User: The target is Peptidase S28.

Target sequence: MIDIDPKRTALVLIDLQYGIMRLPTQPYPTADVLARAKDVAANFRAHNAPVVLVHVGWFKDFADAPKGHADAPSRYGSLPEDWQQLDTDLVHDGDIIVLKHQWGAFTGTDLDVQLRRRGIDHIVIGGIITNMGVESTVRHGWEIGYNMTVVEDLCSGLETELHNMAMQKILPKISRVVPCADLNFAL

Starting minibinder sequence: SLKDMEDLAQTLNAFYGLTVDEVIRLFEDYLAEVKEALKTAGGEEAERLAQKIRDIQIMLAQLRREQ

Backbone model:
Amino acid sequence: MIDIDPKRTALVLIDLQYGIMRLPTQPYPTADVLARAKDVAANFRAHNAPVVLVHVGWFKDFADAPKGHADAPSRYGSLPEDWQQLDTDLVHDGDIIVLKHQWGAFTGTDLDVQLRRRGIDHIVIGGIITNMGVESTVRHGWEIGYNMTVVEDLCSGLETELHNMAMQKILPKISRVVPCADLNFAL
Amino acid sequence: SLKDMEDLAQTLNAFYGLTVDEVIRLFEDYLAEVKEALKTAGGEEAERLAQKIRDIQIMLAQLRREQ
Repeated sequence: MIDIDPKRTALVLIDLQYGIMRLPTQPYPTADVLARAKDVAANFRAHNAPVVLVHVGWFKDFADAPKGHADAPSRYGSLPEDWQQLDTDLVHDGDIIVLKHQWGAFTGTDLDVQLRRRGIDHIVIGGIITNMGVESTVRHGWEIGYNMTVVEDLCSGLETELHNMAMQKILPKISRVVPCADLNFAL
Repeated sequence: SLKDMEDLAQTLNAFYGLTVDEVIRLFEDYLAEVKEALKTAGGEEAERLAQKIRDIQIMLAQLRREQ
């Protein structure tokens, strides 16, 4: 059970965008993650707690994509026109929109500024992919002093085993890991 | 559709850095899931799943030629 102080807590949702929502994710289909995310976001807005919607994208020439060497590098190429677009029914007036250019949502973005200036020190996070953008953001947020709460059934990925490794072996060391049902707003 | 499968392969490769072999394995796993779902499906759902199987098979054939 997580008691949420709406004056100090924000919801951060990673990459619920059309290009990524097409993935055949595990353990939860993206449609289930999105439906739960809409419900959680509506509850945050109802309590005047900030909702942050993160999406990922680049310039058409990918000049702003990471360039470090890797054994399995991303192969940036032509993507559908709507690939970077957030789900239109998820986005509401007053939501904070953050565009990132890599897995982590803090690097090179105004996410930290947006949260700190609102007095936020607790992040409730979900999105896609559990062990990539979500985990990278949780690791970073924890290291710069946020309390992190990961909502397990708001996350999904490419392999159930990698999702479970993150949720059971990594994220509990740097966050609270809970289901949507355990989120409780203080009256 | 085949375009949806092509877009999916591009997402996996372009952003998540999956190799051609990893994309093939993911589509093989996806194909198996859809085939299992078809066993108990009927009507319009069965037709939709059958078309998805054909699209995945075409995409796999294209990916295997790229190896």

All structures and binding changes here are computed predictions, not laboratory measurements.

Would changing binder asparagine 13 to phenylalanine be a step backward?

Expert: No, it is predicted to be a large step forward, and this variant becomes the baseline. In the binder's first helix, Asn13 makes a backbone-to-backbone hydrogen bond with target Arg75. Phe13 keeps it and also rests against that arginine, plausibly because a flat ring suits its long side chain. Nearby, binder Gln10 gains contact with target Arg75 and Gly77.

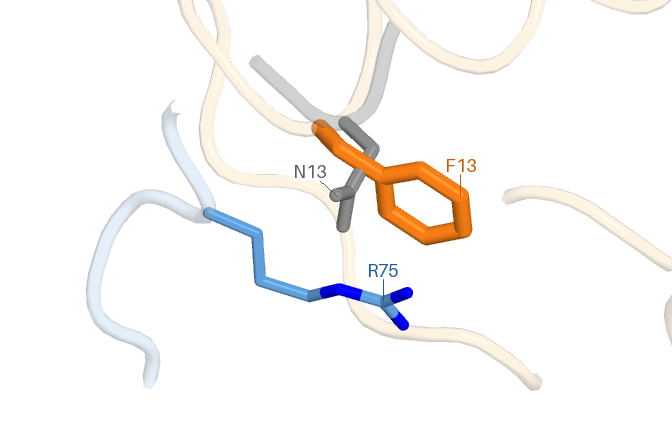
Asparagine 13 to phenylalanine beside target Arg75, with the old side chain gray, the new one orange and the target blue. In every panel, a dashed line is a polar contact in that particular model; the discussion ignores those that don't recur across predictions.

User: Might the glutamate 66 to tyrosine variant bind more poorly?

Expert: Yes, much poorer binding is expected. Glu66, in the binder's third helix, forms a salt bridge with target Arg75, whereas neutral tyrosine finds no lasting partner. Losing that charge pairing is the likely cause.

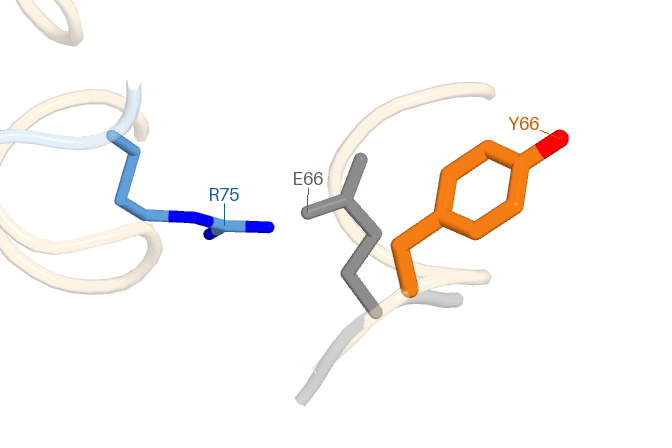
Glutamate 66 to tyrosine, with target Arg75.

User: Does glutamine 10 to tryptophan cost us anything?

Expert: Yes, a great deal of predicted binding is lost. Binder Gln10 hydrogen-bonds to the backbone of target Arg75 and lies against Gly77 and Leu79. Tryptophan bonds to the target's Ser78 backbone instead and reaches Trp83, while binder Phe15 and Tyr16 lose contacts. The bulky ring may fit only at its neighbors' expense.

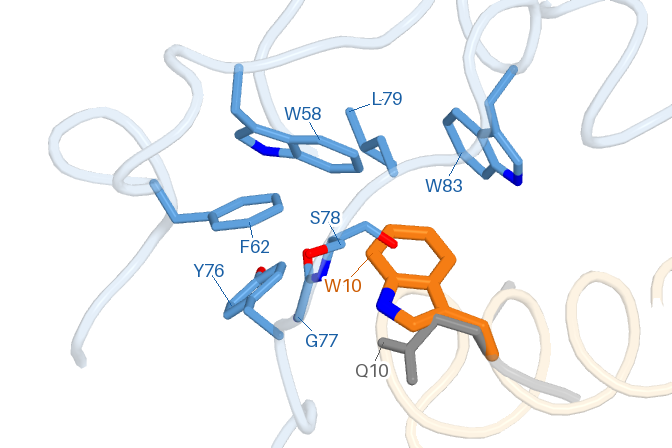
Glutamine 10 to tryptophan, with target Gly77, Ser78, Leu79 and Trp83.

User: Evaluate leucine 12 to isoleucine with phenylalanine 15 to tyrosine: better binder, worse binder, or equivalent?

Expert: Equivalent in the predictions, so the baseline stays. In the binder's first helix, Ile12 keeps target Leu23 but loses Leu158. Binder Tyr15 retains phenylalanine's largely nonpolar surroundings, including target Val56, Trp58, Trp83 and Trp103, and adds hydrogen bonds to Asp15, Lys100 and the Gln102 backbone. A gain may offset a loss, or both replacements may matter little.

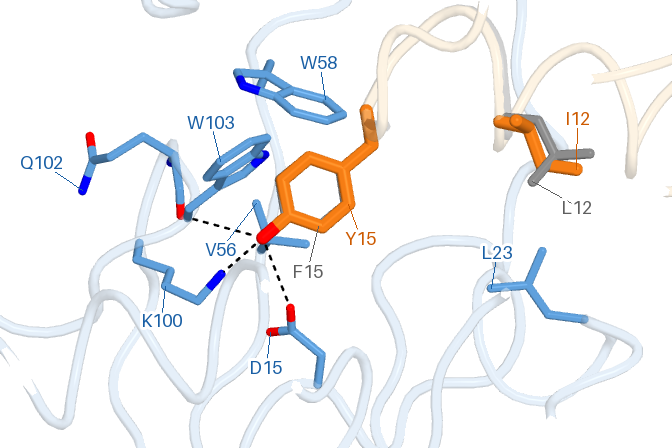
Leucine 12 to isoleucine and phenylalanine 15 to tyrosine, with target Asp15, Leu23, Trp58 and Lys100.

User: Would aspartate 7 to glutamate with phenylalanine 13 to tyrosine set the binder back?

Expert: Yes, modelled binding worsens sharply. Both first-helix positions keep their partners, target Pro80 for residue 7 and target Arg75 for residue 13. However, the salt bridge from binder Glu66 to that arginine disappears. This may contribute, though the variant cannot show which replacement is responsible.

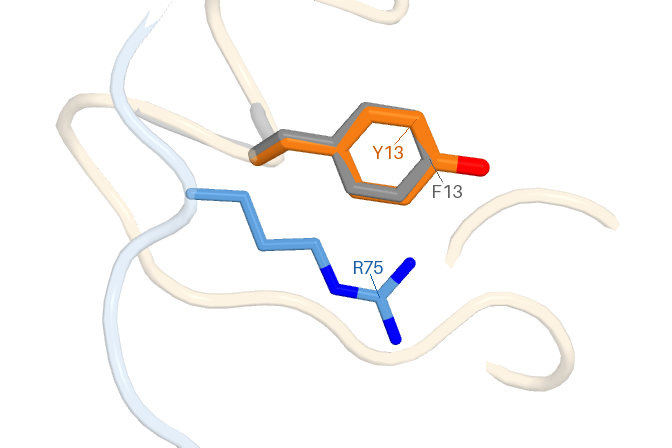
Phenylalanine 13 to tyrosine, with target Arg75.

User: Should we expect poorer binding from leucine 18 to tryptophan plus tyrosine 30 to tryptophan?

Expert: Yes, far poorer binding is predicted. In the binder's loop, Trp18 still meets target Leu158, but in its second helix, Trp30 gives up tyrosine's contact with target Pro24. Binder Leu26 also parts from Leu158. The larger rings may crowd this nonpolar patch, though their separate effects are unknown.

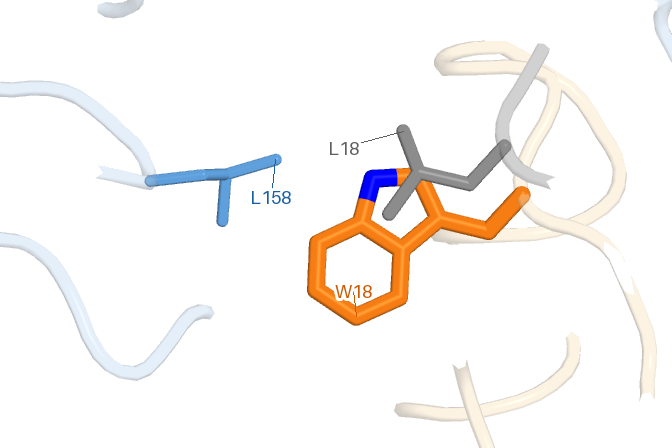
Leucine 18 to tryptophan, with target Leu158.

User: Is there a cost to changing leucine 12 to threonine?

Expert: Yes, the computed loss of binding is large. Binder Leu12 spans target Leu23 and Leu158. The smaller, polar threonine lets go of Leu158 and hydrogen-bonds to the target's Trp83 and Gly19 backbone. The binder settles in a shifted position, and its Gln10 loses target Arg75 and Gly77. The new bonds apparently cannot make up for the original fit.

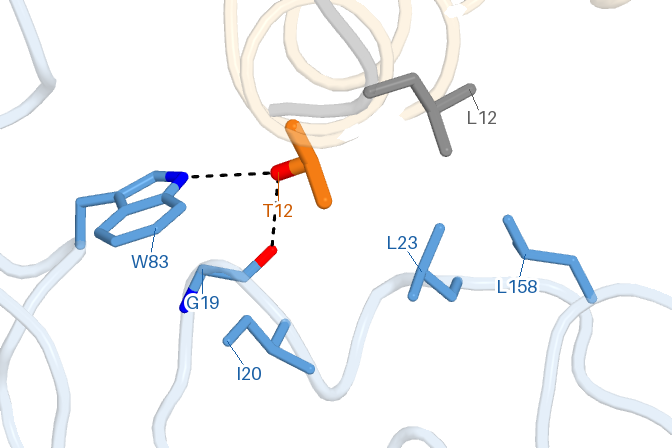
Leucine 12 to threonine, with target Gly19, Leu23, Trp83 and Leu158.

User: Evaluate aspartate 7 to glutamate alone: better, worse, or equivalent?

Expert: A worse binder, by prediction. Either side chain touches target Pro80, and although binder Phe15 loses its backbone hydrogen bond to target Trp103, the local contacts offer no clear explanation. The drop is smaller than when Tyr13 accompanies it, suggesting that the tyrosine adds harm in that pair.

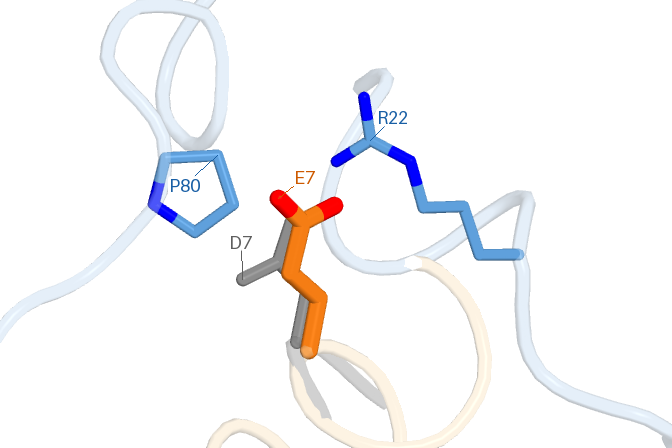
Aspartate 7 to glutamate, with target Arg22 and Pro80.

User: Would glutamine 10 to lysine be a step backward?

Expert: Yes, predicted binding worsens. Lysine loses glutamine's hydrogen bond to the target's Arg75 backbone and its close fit against Gly77 and Leu79, only grazing Ser78 and Leu79. A flexible, charged side chain seems to settle poorly on this target loop.

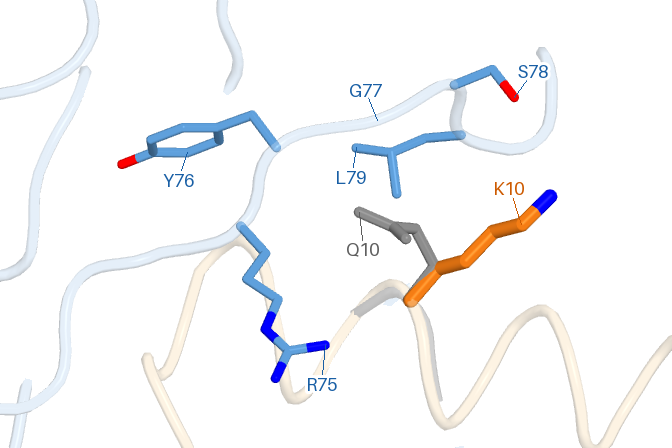
Glutamine 10 to lysine, with the target stretch from Arg75 to Leu79.

User: Might the tyrosine 16 to alanine variant bind more weakly?

Expert: No, binding is expected to be similar, and the baseline keeps tyrosine. Tyr16, in the binder's first helix, lies against target Ile20, Leu23, Ile129 and Met132, while alanine only brushes that area. Binder Thr11 and Phe15 pick up target Leu23, and binder Ala14 gains a backbone bond to target Arg75. These adjustments may compensate, even though Phe15 loses other contacts.

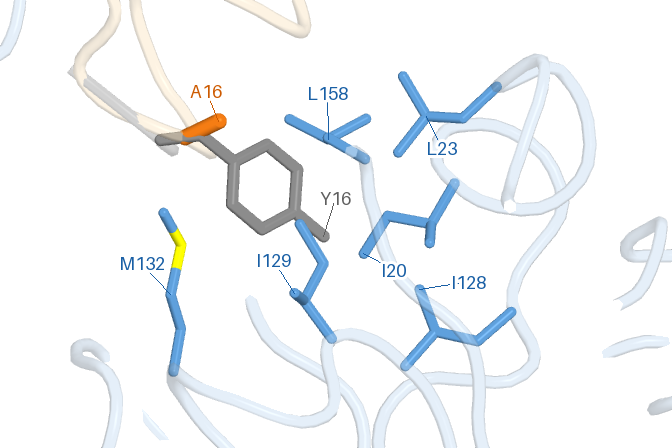
Tyrosine 16 to alanine, with target Ile20, Leu23, Ile129 and Met132.

User: Does leucine 12 to tyrosine with leucine 26 to isoleucine cost any binding?

Expert: Yes, a loss is predicted. Binder Tyr12 still reaches target Leu23 and Leu158, but second-helix Ile26 loses target Pro24 and scarcely reaches Leu158. Binder Leu8 also loses Pro24. Looser coverage of that proline could explain the result, without singling out either replacement.

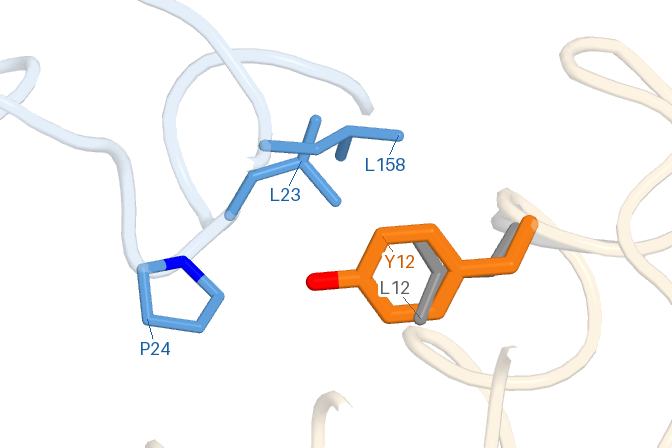
Leucine 12 to tyrosine, with target Leu23, Pro24 and Leu158.

User: How does phenylalanine 13 to aspartate with phenylalanine 15 to glutamate compare: better, worse, or equivalent?

Expert: Far worse in the predictions. The binder can no longer be placed reliably, so its new contacts are unknown. The replacements remove the ring beside target Arg75 and the ring among target Trp58, Trp83 and Trp103. Burying a negative charge in that pocket, near target Asp15, is probably costly, but the effects cannot be separated.

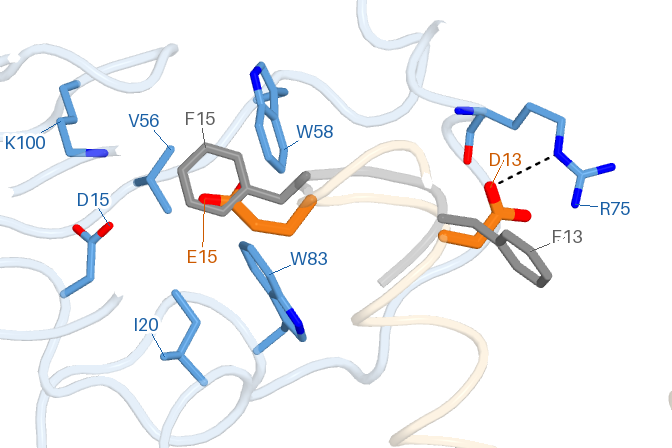
Phenylalanine 13 to aspartate and phenylalanine 15 to glutamate, with target Asp15, Trp58, Arg75 and Trp83.

User: Would glutamine 10 to valine move the binder backward?

Expert: No, the prediction is more like standing still, and Gln10 stays. Valine cannot make glutamine's hydrogen bond to target Arg75, but it stays snug against Gly77 and Leu79, and binder Ala14 gains a backbone bond to that arginine. Taken with tryptophan and lysine, this suggests that a modestly sized, uncharged side chain matters more here than the hydrogen bond.

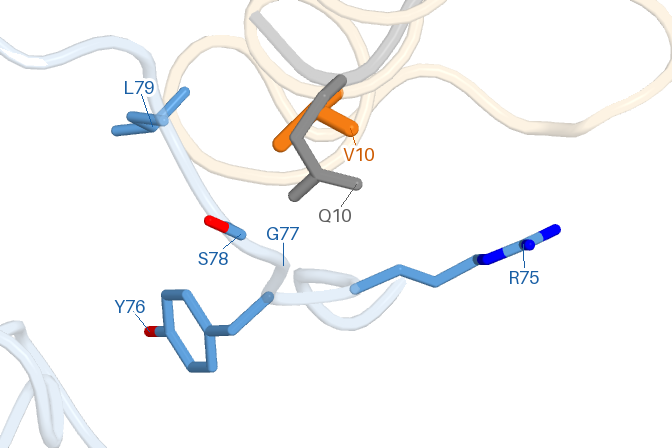
Glutamine 10 to valine, with target Arg75, Gly77 and Leu79.

User: Might aspartate 29 to arginine give a poorer binder?

Expert: No, it is expected to bind better, and it becomes the baseline. Asp29, in the binder's second helix, has no stable contact with the target. Arginine lies along target Gln26 and hydrogen-bonds to it and to the backbones of Pro24 and Leu158. Its length and hydrogen-donating tip probably let it reach oxygens that aspartate cannot use.

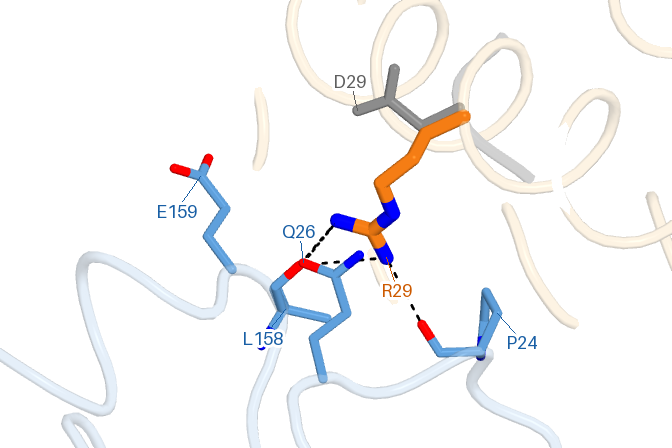
Aspartate 29 to arginine, with target Pro24, Gln26, Leu158 and Glu159.

User: Does phenylalanine 13 to serine cost us anything?

Expert: Yes, modelled binding falls. Serine preserves the backbone hydrogen bond with target Arg75, but the ring's contact is gone, as is the salt bridge from binder Glu66. Phenylalanine may help hold the arginine where that glutamate can reach it.

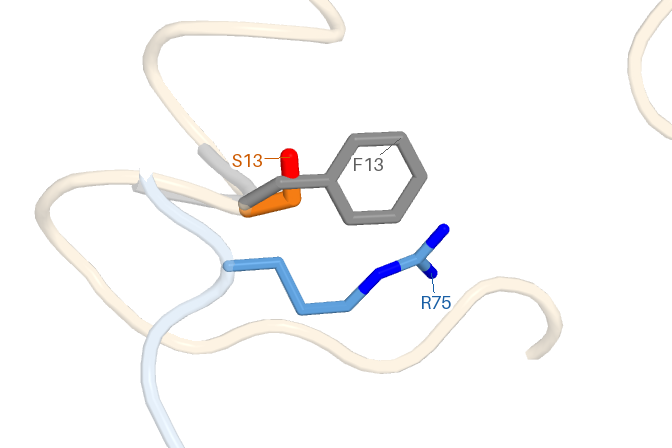
Phenylalanine 13 to serine, with target Arg75.

User: Evaluate leucine 8 to isoleucine with phenylalanine 15 to glutamine: better, worse, or equivalent?

Expert: A better binder by prediction, so both replacements join the baseline. In the binder's first helix, Ile8 keeps target Pro24 and trades Leu23 for Arg22. Binder Gln15 touches less of the pocket than phenylalanine but retains target Val56, Trp58, Trp83 and the backbone bond to Trp103. Binder Thr11 gains target Gly19 and Leu23, and binder Ala14 gains Trp58. The helix may seat more closely, though neither replacement can take the credit alone.

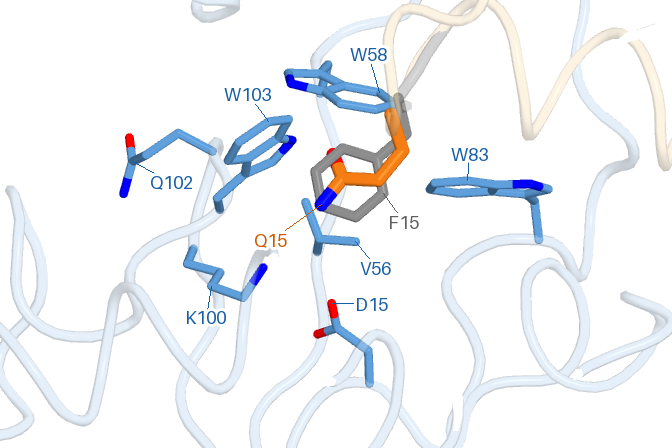
Phenylalanine 15 to glutamine, with target Val56, Trp58, Trp83 and Trp103.

User: Which variant ranks highest overall, and what does this target want from a binder?

Expert: The best combines leucine 8 to isoleucine, asparagine 13 to phenylalanine, phenylalanine 15 to glutamine and aspartate 29 to arginine. It is predicted to bind far better than the starting design, with a confidently modelled interface.

Its sequence: SLKDMEDIAQTLFAQYGLTVDEVIRLFERYLAEVKEALKTAGGEEAERLAQKIRDIQIMLAQLRREQ

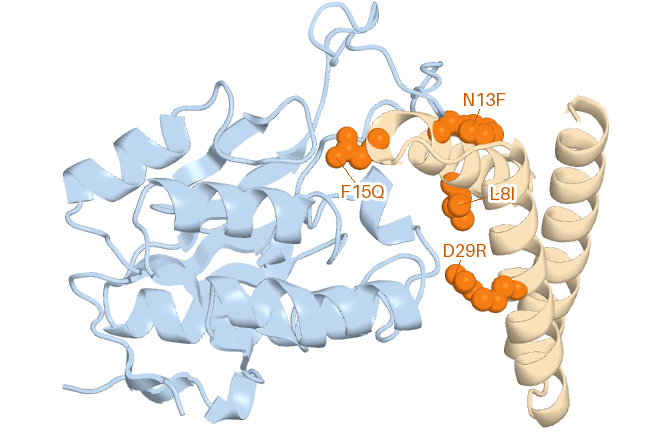
The whole final complex, with the target pale blue, the binder pale orange and side chains that differ from the start as orange spheres.

The binder's first helix carries most of the interface. The predictions favor phenylalanine at binder position 13 and glutamate at 66, both engaging target Arg75, and leucine at 12, spanning target Leu23 and Leu158. They prefer aspartate to glutamate at binder position 7, and glutamine or valine at 10. Position 15 faces the target's tryptophan-lined pocket and accepts uncharged residues: phenylalanine, tyrosine alongside binder Ile12 or, best of those tried, glutamine alongside binder Ile8. The ring at position 16 appears dispensable.

Beyond that helix, the predictions favor arginine at binder position 29, reaching target Gln26 and the nearby backbone, and keeping binder Leu18, Leu26 and Tyr30 over target Pro24 and Leu158.

They disfavor tryptophan or lysine at binder position 10, threonine at 12, small polar residues at 13 and tyrosine at 66. Tryptophans at 18 and 30, acidic residues at 13 and 15, Tyr12 with Ile26, and Glu7 with Tyr13 also lower predicted binding, each judged as a pair.